User: The target is UPF0111 protein PH0637 from Pyrococcus horikoshii: MIKMQVWKKLFAKSPFKPLIRHAEVVVQTVETLEKALDSWARGDYENMKEYAKKVDDLEDIADKIKSELRDSITSKLLMPVQRTDILEYLHMQDKIADAAEDTAKWLLIKRNLDSIPNDIKDIILKMGKESIKAAKLVYEAIKQLDNVLESGFAEKEIKKEYKIIKQIEEVESKIDGLDSKLMEIVFTSELDWKDGLYILNIARTLSNISDKAKDTAERIRVLMNK
The starting antibody Fv is: VH: QVQLVQSGAEVKKPGASVKVSCETSGYTFTDYGISWVRQAPGHGLEWMGWISAYNGRTNYAQKLQGRVTMTTDTSTSTAYMELRSLRSDDTAVYYCARTSYLPGDWERFDYWGQGTLVTVSS VL: DIQMTQSPSSVSASVGDRVTITCRASQGISSYLAWFQHKPGKAPKLLIYKASTLESGVPSRFSGSGSGTDFTLTISSLQPEDFATYYCQQYNTFPYTFGQGTRLEIK

Predicted structure:
């Protein structure tokens, strides 16, 4: 209840400032996932497990903020954008944290990675780095959307926004290429079928981070055209 | 500056065991692994196994599984390789090598010990 | 296990010659291949890792190329100190395996 007053006050300043606050926790979630991935690739199960638990905790915080923001949007708030557009954006942005938690859960399943070839580990790490970059670009994009609003939709600020959105699309395209390369290695190697499923599911959850980042960027295009 | 210094040559009878030491210096022992590689006379290099100095995890060549034990002592920054039930075809020069496991550099064998000749003869 | 096959088994060459040694993996190893130089009575010396990256302190006349299953070590202008046995090694998948070696001899 006390936080409802804080959120309403932020909405009064800008419809985008509460979304920026949620994005800060999403970035912390994906940055913590990067540490889990680094520990995982090195075979350091105990540190990986510690970071994976922190990813879960941060995702819970992001989900709680999402619920508080949803409850704080009332008909009495005057905003230059529709409530449904704000809620759709919030939903997509929160899914980034959900995908990061899914990745962390998959990392926990296998304690010994000796059966996983080094080329596969490196592709997974590259996918992780690019996915985290995509999530950080979403944070920059929502901050820039607030700048666009504050400038009165100045052309210079709109150009900056489209540049960030294009960078997100380029990162997502790069991840698609890495996923295709990984799939070829998994299906043309003598990797055990359980290890193959394990790796492909990790890759799927990493791809989902960038997919949700791209979906969130498309919501920024919608918010900016109104 | 990075050095790996191995124990001296040994002569053993078939059925005996040998334990070769590899004392390291010039780097943080627990940041790397140690691989063991041997070369029998007239043959090429053969990877025997690996041990993590960080957590003691091992991976042995299947040919040697059950006969080899690799250990570390972090207080002395020393790795050990013990080969049991020795046969005449175990006569070889035994090397330890530092292995990197940084992303992108997985298991690069950048620094090697001087080698230890183990002769197995009746 | 991934088998590594080197070619040729030996080569005779003169100082100043360009020498090429090949290595083939029985399965794809991406770029996880290293080249070593080994002289009698000495430890093996890492020359190249990740198929094409020159180890620090190794002369630039050494170069590596390849990816997947086919790899090449090239010495662009042979020096007297380069007469040795050369090994490739895959380090993608346990067990890590070496080629049988290529002996480089002075003509």
């Amino acid at each position: 209840m006390i936080k409802m007053q804080v959120w309403k006050k932020l909405f009064a300043k800008s419809p985008f400032k509460p979304l920026i606050r949620h994005a800060e926790v999403v970035v912390q979630t994906v940055e913590t996932l990067e540490k889990a991935l680094d520990s995982w690739a090195r075979g350091d199960y105990e540190n990986m497990k510690e970071y994976a638990k922190k990813v879960d905790d941060l995702e819970d915080i992001a989900d709680k903020i999402k619920s508080e923001l949803r409850d704080s949007i009332t008909s009495k708030l005057l905003m230059p954008v529709q409530r449904t557009d704000i809620l759709e954006y919030l939903h997509m942005q929160d899914k980034i944290a959900d995908a990061a938690e899914d990745t962390a859960k998959w990392l926990l399943i296998k304690r010994n990675l000796d059966s996983i070839p080094n080329d596969i580990k490196d592709i997974i790490l590259k996918m992780g780095k690019e996915s985290i970059k995509a999530a950080k670009l979403v944070y920059e994009a929502i901050k820039q959307l607030d700048n666009v609003l504050e400038s009165g939709f100045a052309e210079k600020e709109i150009k900056k926004e489209y540049k960030i959105i294009k960078q997100i699309e380029e990162v997502e395209s790069k991840i698609d290429g890495l996923d295709s390369k990984l799939m070829e290695i998994v299906f043309t190697s003598e990797l055990d079928w359980k290890d193959g499923l394990y790796i492909l599911n990790i890759a799927r959850t990493l791809s989902n981070i960038s997919d949700k980042a791209k979906d969130t960027a498309e919501r920024i295009r919608v918010l900016m055209n109104k | 500056q990075v050095q790996l210094v191995q124990s001296g040559a040994e002569v053993k009878k078939p059925g005996a065991s040998v334990k070769v030491s590899c004392e390291t210096s010039g780097y943080t022992f627990t940041d790397y692994g140690i691989s063991w590689v041997r070369q029998a006379p007239g043959h090429g290099l053969e990877w025997m196994g690996w041990i993590s100095a960080y957590n003691g995890r091992t991976n042995y060549a299947q040919k040697l599984q059950g006969r080899v034990t690799m250990t570390t002592d972090t207080s002395t920054s020393t790795a050990y390789m013990e080969l049991r039930s020795l046969r005449s075809d175990d006569t070889a020069v035994y090397y330890c090598a530092r292995t990197s496991y940084l992303p992108g550099d997985w298991e690069r064998f950048d620094y090697w010990g001087q080698g230890t000749l183990v002769t197995v003869s009746s | 296990d991934i088998q590594m096959t080197q070619s040729p088994s030996s080569v005779s060459a003169s100082v100043g010659d360009r020498v090429t040694i090949t290595c083939r993996a029985s399965q794809g190893i991406s770029s996880y291949l290293a080249w070593f130089q080994h002289k009698p009575g000495k430890a093996p010396k890492l020359l190249i890792y990740k198929a094409s990256t020159l180890e620090s302190g190794v002369p630039s006349r050494f170069s590596g190329s390849g990816s997947g299953t086919d790899f090449t070590l090239t010495i662009s202008s042979l020096q007297p100190e380069d007469f040795a046995t050369y090994y490739c090694q895959q380090y993608n998948t346990f067990p890590y395996t070496f080629g049988q070696g290529t002996r480089l001899e002075i003509k």
Where do they meet?

Advisor: At helices carrying A41, N118, D119, K121, D122 and L125, and loops carrying D44, D114 and E190. Target residues have no prefix; H: and L: mark the antibody's heavy and light chains, each numbered sequentially. CDR-H3, CDR-L1 and CDR-L3 gather around N118 to D122, while CDR-H2 reaches D44 and D114. All structures and binding effects here are computed, not measured.

User: Is binding enhanced in the mutant with H:R57Y and H:G104N?

Advisor: No, predicted binding is greatly diminished. H:R57 originally forms a salt bridge with D114, and the H:G104 backbone hydrogen-bonds to D122. Tyrosine removes the charge and asparagine may strain the loop, but the mutant cannot be placed reliably, so its contacts are unknown.

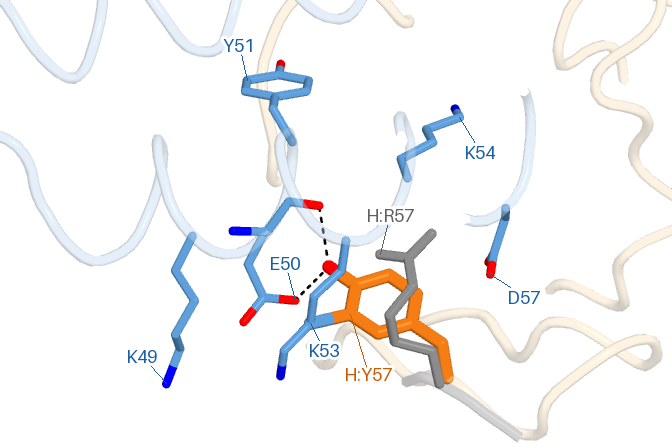
H:R57Y near K49, E50 and K53, with the old binder overlaid on the new pose, the old side chain gray, the new orange and target residues blue. Only one of the repeated predictions is pictured each time, with dashes for its possible hydrogen bonds; some don't hold up in repeat predictions, and the text doesn't count them.

User: Is H:W106K with L:S30H a gain-of-affinity pair?

Advisor: No, it sharply reduces predicted affinity. H:W106 lies against A41, N118, K121 and D122, and L:S30 hydrogen-bonds to D119. Lysine probably cannot replace the broad ring, though neither replacement is tested alone and the new pose is uncertain.

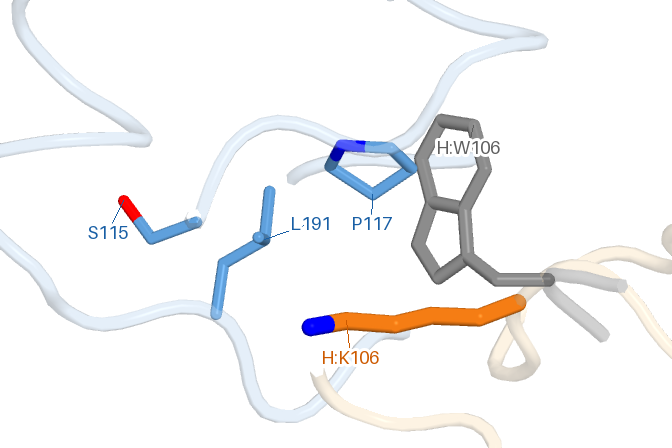
H:W106K near S115, P117 and L191, with the old binder overlaid on the new pose.

User: Give a verdict on H:G33Y with H:E107V: tighter, looser or the same?

Advisor: Slightly tighter in the prediction, making this the best design so far. H:Y33 grazes D114, and H:V107, like the glutamate, only brushes N118. H:Y101 gains a hydrogen bond to K121, while light-chain bonds to N118 and D119 drop out. Removing a negative charge near this acidic site may help.

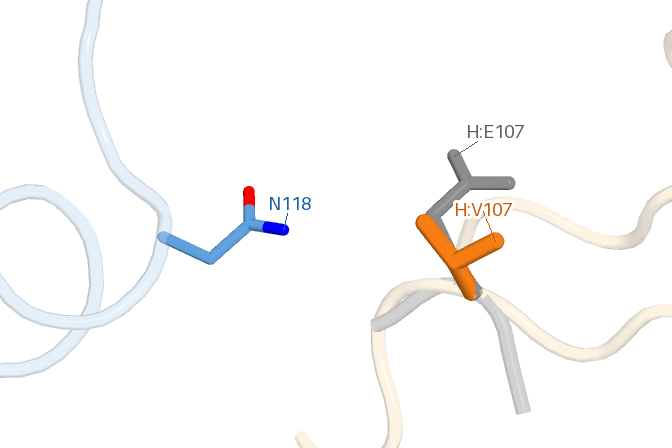
H:E107V beside N118.

User: Weaker or stronger with H:W50A, H:W106Y, L:Q27L and L:T93F?

Advisor: Slightly weaker, as modelled. Alanine gives up the H:W50 hydrogen bond to D114. H:Y106 preserves most of the tryptophan's packing but loses L125 and the bond to D122. L:L27 leaves E190, and L:F93 settles against P117. The lost bonds may outweigh that new packing.

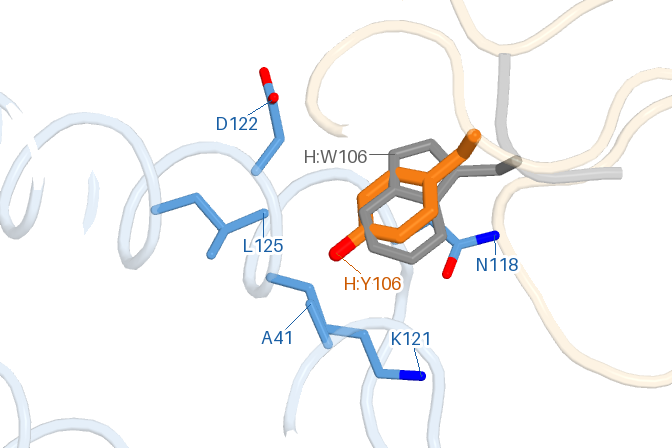
H:W106Y among A41, N118, K121, D122 and L125.

User: Any binding penalty from H:N59R, H:G104T, L:Q27R and L:Y32N?

Advisor: Yes, a predicted penalty. H:R59 and L:R27 add salt bridges to D114 and E190, respectively, but H:T104 loses touch with D122. L:N32 lacks the tyrosine's packing against N118 and D119 and its bond to D122. The added bridges apparently cannot offset a poorer central fit.

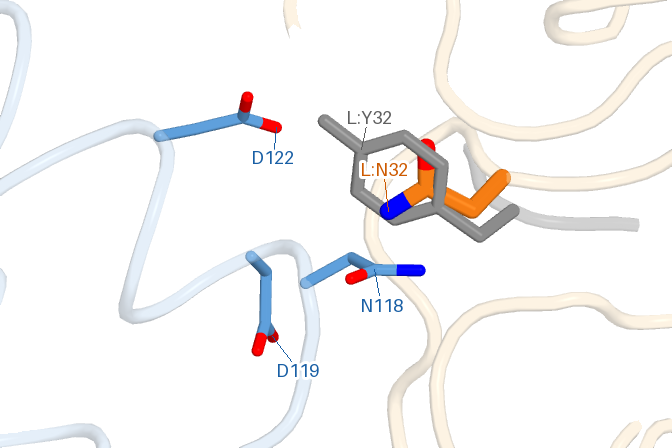
L:Y32N beside N118, D119 and D122.

User: Is binding enhanced by H:Y33G with H:L102E?

Advisor: No, it is predicted to be essentially unaltered. Glutamate turns the leucine's faint contact with R42 into a salt bridge, while glycine gives up a marginal touch on D114. H:Y101 loses its bond to K121 as others form, so the effects may cancel.

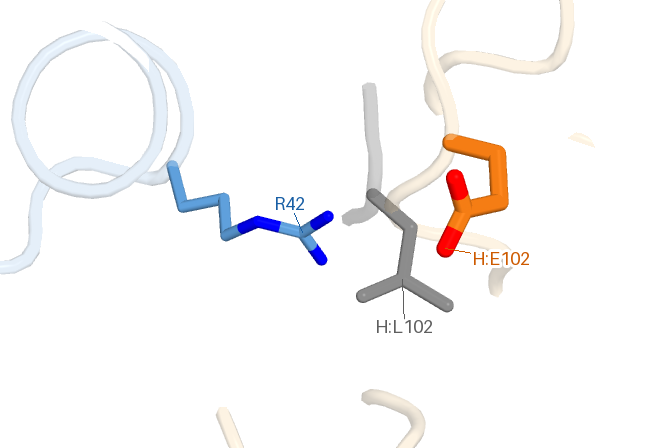
H:L102E beside R42.

User: Does H:Y33G with H:P103F gain affinity?

Advisor: No, computed affinity falls slightly. In CDR-H3, proline rests against R42 and L125; phenylalanine keeps L125 but trades R42 for A41. The H:Y33 touch on D114 also goes. Proline's rigidity may help shape this loop.

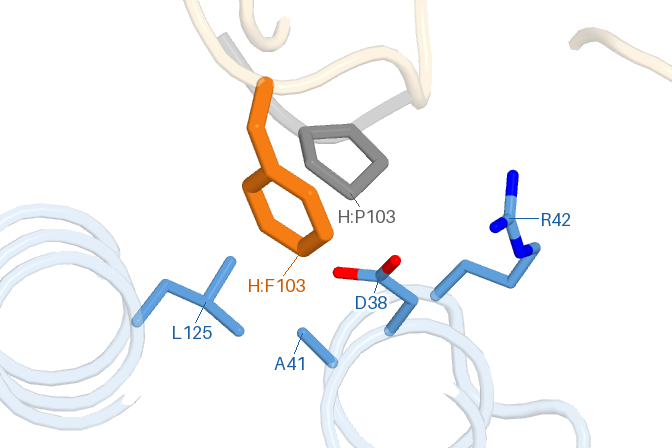
H:P103F among D38, A41, R42 and L125.

User: Tighter, looser or the same with H:Y33G, H:D105N, L:G28S and L:F94Y?

Advisor: Tighter by prediction, and this becomes the best design so far. L:Y94 lies against D114 as phenylalanine does, and the other new residues make no lasting contact. Hydrogen bonds appear from H:Y54 to N47, H:G104 to D122 and L:S30 to D119, while others vanish. The benefit may be indirect, and no single replacement can claim it.

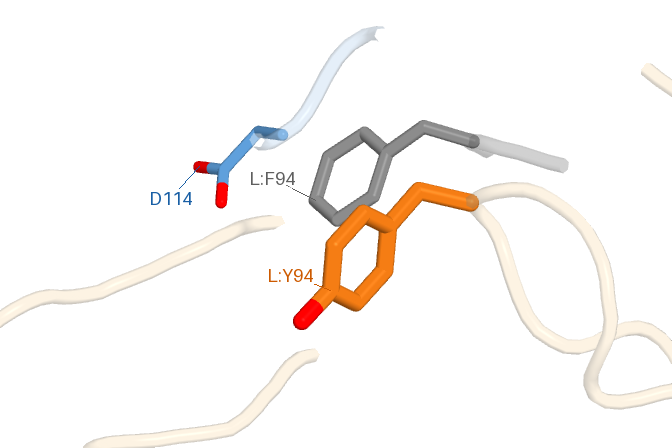
L:F94Y beside D114.

User: Weaker or stronger: the mutant with H:N105D and L:Y96W?

Advisor: Neither, in the model. Position H:105 stays off the target, and tryptophan exchanges the L:Y96 hydrogen bond to N118 for a glancing contact. That bond appears dispensable.

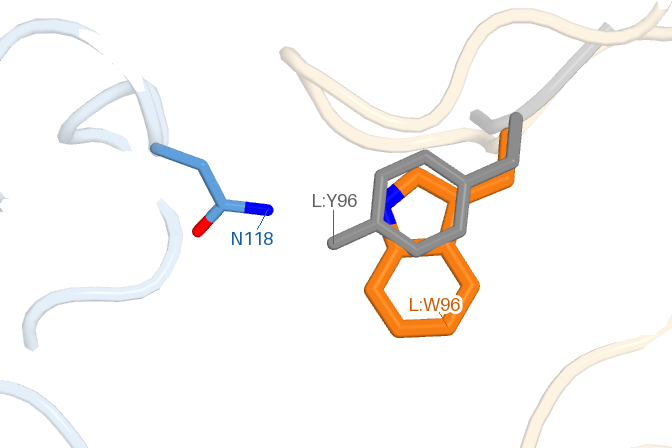
L:Y96W beside N118.

User: Any penalty from H:N105D with L:T93W?

Advisor: None predicted, and no bonus either. L:T93 only brushes P117, whereas tryptophan covers P117, S189 and L191. H:D105 makes no steady contact, and H:P103 loses its packing against R42. Covering more surface does not necessarily pay.

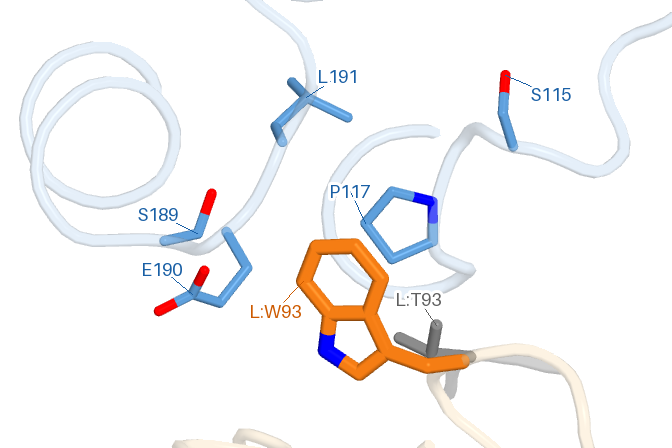
L:T93W among P117, S189 and L191.

User: Is binding enhanced by H:W106K with H:V107W?

Advisor: No, modelled binding is greatly diminished. Lysine loses all the H:W106 packing and its hydrogen bond to D122. H:W107 goes beyond valine's light touch, pressing against N118 and bonding to D122, while H:Y54 shifts from D44 to R42 and G43. A neighbouring tryptophan apparently cannot stand in for H:W106.

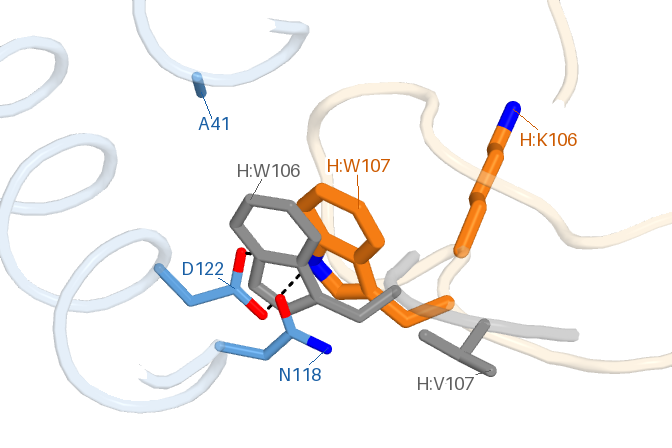
H:W106K and H:V107W near A41, N118 and D122, with the old binder overlaid on the new pose.

User: Are H:S52R, H:N105D and L:T93Y a gain-of-affinity combination?

Advisor: Yes, predicted affinity improves slightly, and all three carry forward. H:R52 just reaches R42, where serine has no stable contact, and L:Y93 rests more fully on P117 than threonine. H:D105 remains off the target, and L:Y96 loses its bond to N118. Either the ring or the added positive charge could contribute.

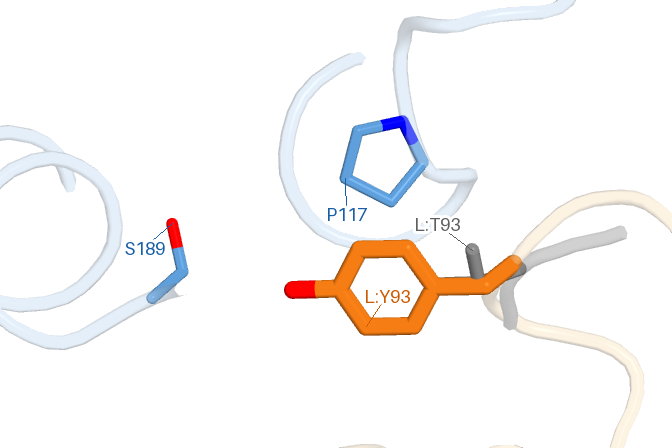
L:T93Y beside P117 and S189.

User: What is the verdict on H:R52S with L:S31D?

Advisor: About the same predicted binding. Serine drops the faint R42 contact, and position L:31 stays clear of the target. H:W106 trades K121 for L125, and a bond to N118 returns as one to D122 goes, suggesting an even exchange.

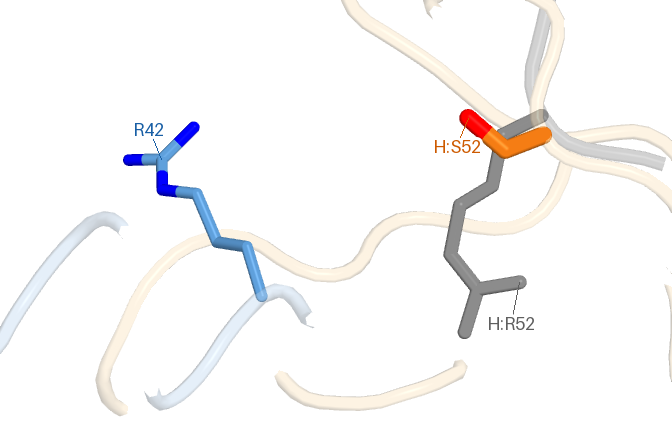
H:R52S beside R42.

User: Weaker or stronger with L:S28R and L:S31E?

Advisor: Neither, as computed. Neither serine engages the target, nor does L:E31, but L:R28 forms a salt bridge with D119 and leans on I185. Meanwhile L:Y94 slips off D114, possibly offsetting that addition.

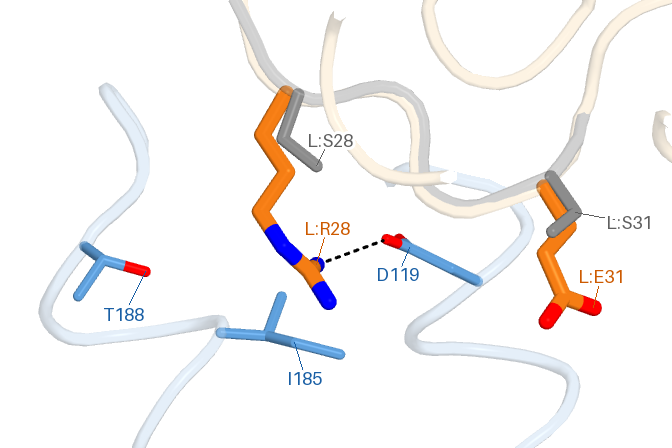
L:S28R and L:S31E with D119, I185 and T188.

User: Any penalty from H:L102K, L:S28R and L:S31D?

Advisor: None is predicted, nor any bonus. L:R28 again reaches D119 and I185, H:K102 skims R42 as leucine does, and L:D31 has no steady partner. H:G104 loses its bond to D122. Once more, an extra salt bridge brings no net advantage.

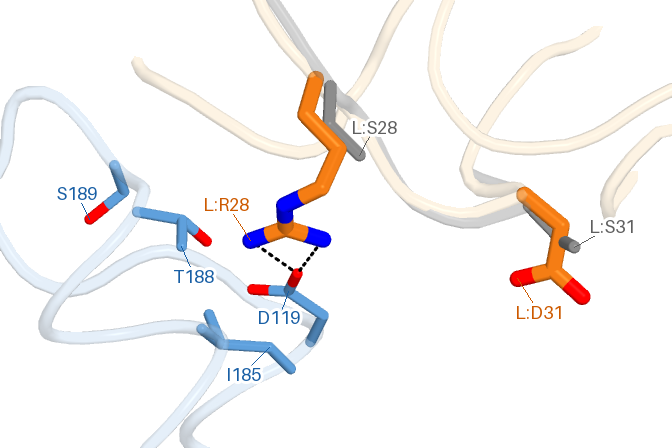
L:S28R and L:S31D with D119, I185, T188 and S189.

User: Is binding enhanced by H:L102K with L:S31D?

Advisor: Yes, predicted binding is enhanced, and this becomes the best design so far. The contacts do not explain it: position H:102 still only skims R42, and L:31 remains unengaged. The previous mutant differs only by L:S28R, so that arginine appears costly in this background despite its salt bridge.

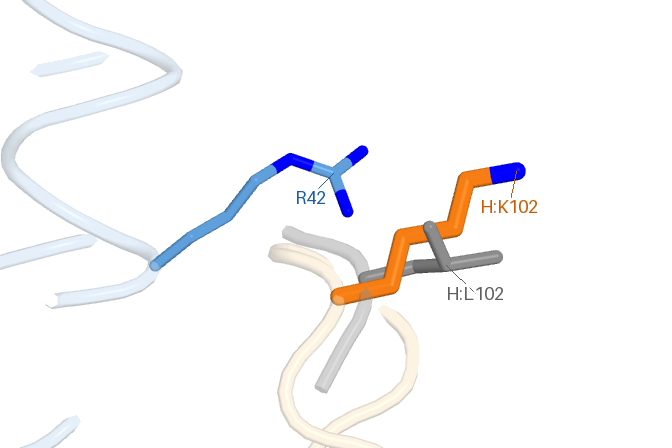
H:L102K beside R42.

User: Do H:R52S, H:Y54W and H:K102L gain affinity?

Advisor: No, they reduce predicted affinity. In the best design so far, H:R52 is now modelled in a salt bridge with D114, which serine loses. H:W54 and H:L102 turn light touches on D44 and R42, respectively, into fuller packing, which seemingly cannot repay the loss of positive charge.

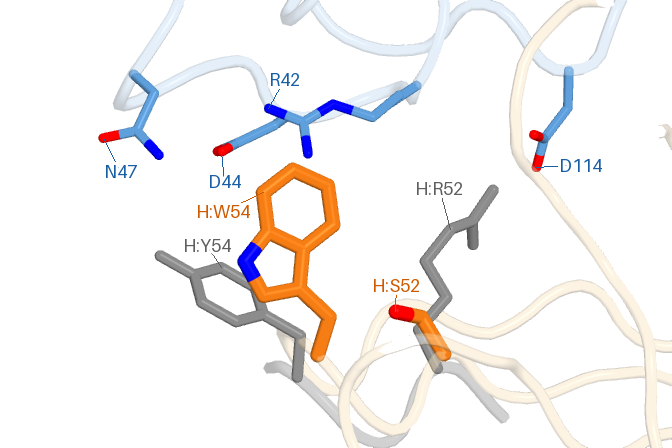
H:Y54W and H:R52S with R42, D44, N47 and D114.

User: Tighter, looser or the same with H:R52S, H:K102L and L:S28R?

Advisor: Slightly looser, by prediction. The H:R52 bridge to D114 goes again, a plausible cause. Leucine grazes R42 as lysine does, H:P103 comes away from R42, and L:R28 here gains only a brush with T188.

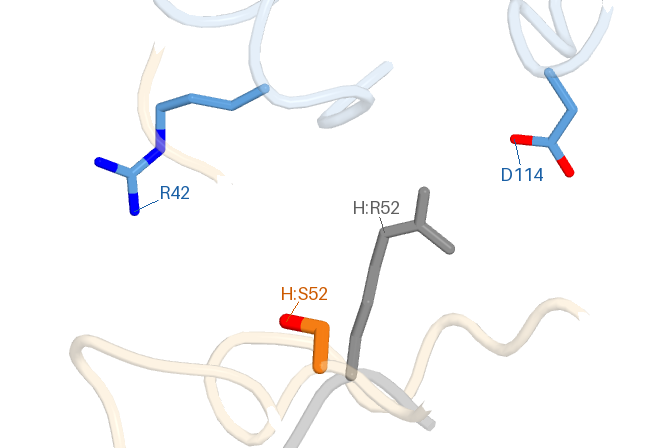
H:R52S with R42 and D114.

User: Weaker or stronger with H:K102E and H:P103Y?

Advisor: Weaker, in the prediction. Glutamate turns a faint R42 contact into a salt bridge, while tyrosine leaves R42 and spreads over D122, L125, K126 and K129. H:R57 loses its bridge to D114, and packing goes between H:W106 and K121 and between L:Y94 and D114. The bulkier loop may displace these established contacts.

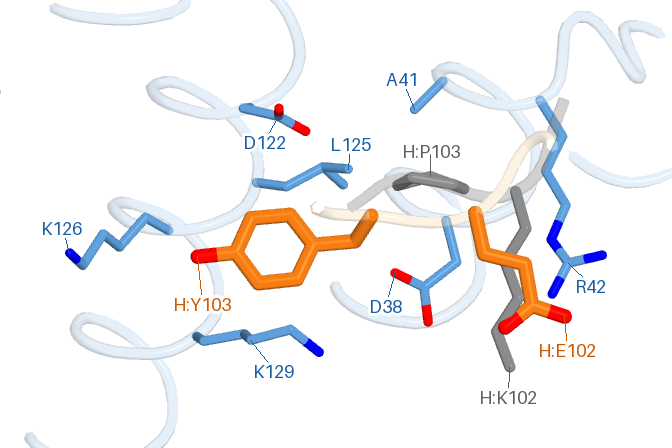
H:P103Y and H:K102E with R42, D122, L125, K126 and K129.

User: Which design is best overall?

Advisor: The one carrying H:S52R, H:L102K, H:E107V, L:G28S, L:S31D, L:T93Y and L:F94Y. It is predicted to bind far better than the start, with a confidently modelled interface. Its sequence is: VH: QVQLVQSGAEVKKPGASVKVSCETSGYTFTDYGISWVRQAPGHGLEWMGWIRAYNGRTNYAQKLQGRVTMTTDTSTSTAYMELRSLRSDDTAVYYCARTSYKPGDWVRFDYWGQGTLVTVSS VL: DIQMTQSPSSVSASVGDRVTITCRASQSISDYLAWFQHKPGKAPKLLIYKASTLESGVPSRFSGSGSGTDFTLTISSLQPEDFATYYCQQYNYYPYTFGQGTRLEIK

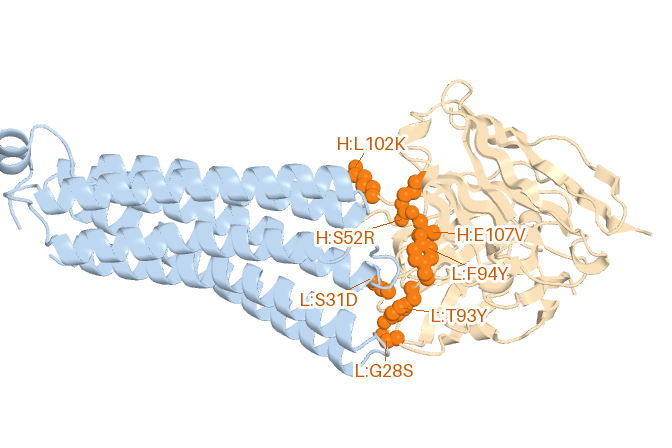
The whole final complex, with the target pale blue, the binder pale orange and side chains that differ from the start as orange spheres.

User: What does this target want from a binder?

Advisor: The predictions favor aromatic rings that also donate hydrogen bonds around N118 to D122: H:W106 and L:Y32 both cover this stretch and bond to D122. Small polar L:S30 and L:N92 hold D119, the L:Y91 and L:N92 backbones bond to N118, and compact H:P103 and H:G104 fit against R42, L125 and D122. Around D114 they favor positive H:R52 and H:R57, supported by H:N59 and L:Y94, with L:Y93 on P117. H:K102, H:V107, L:S28 and L:D31 belong to favored combinations but have no clear contact role.

The predictions argue against lysine at H:106 and, less directly because replacements come together, against removing the CDR-H2 arginines, shrinking L:Y32 or enlarging H:P103 and H:G104. Mutants that add salt bridges to R42, D119 or E190 show no computed gain, so preserving the central fit comes first.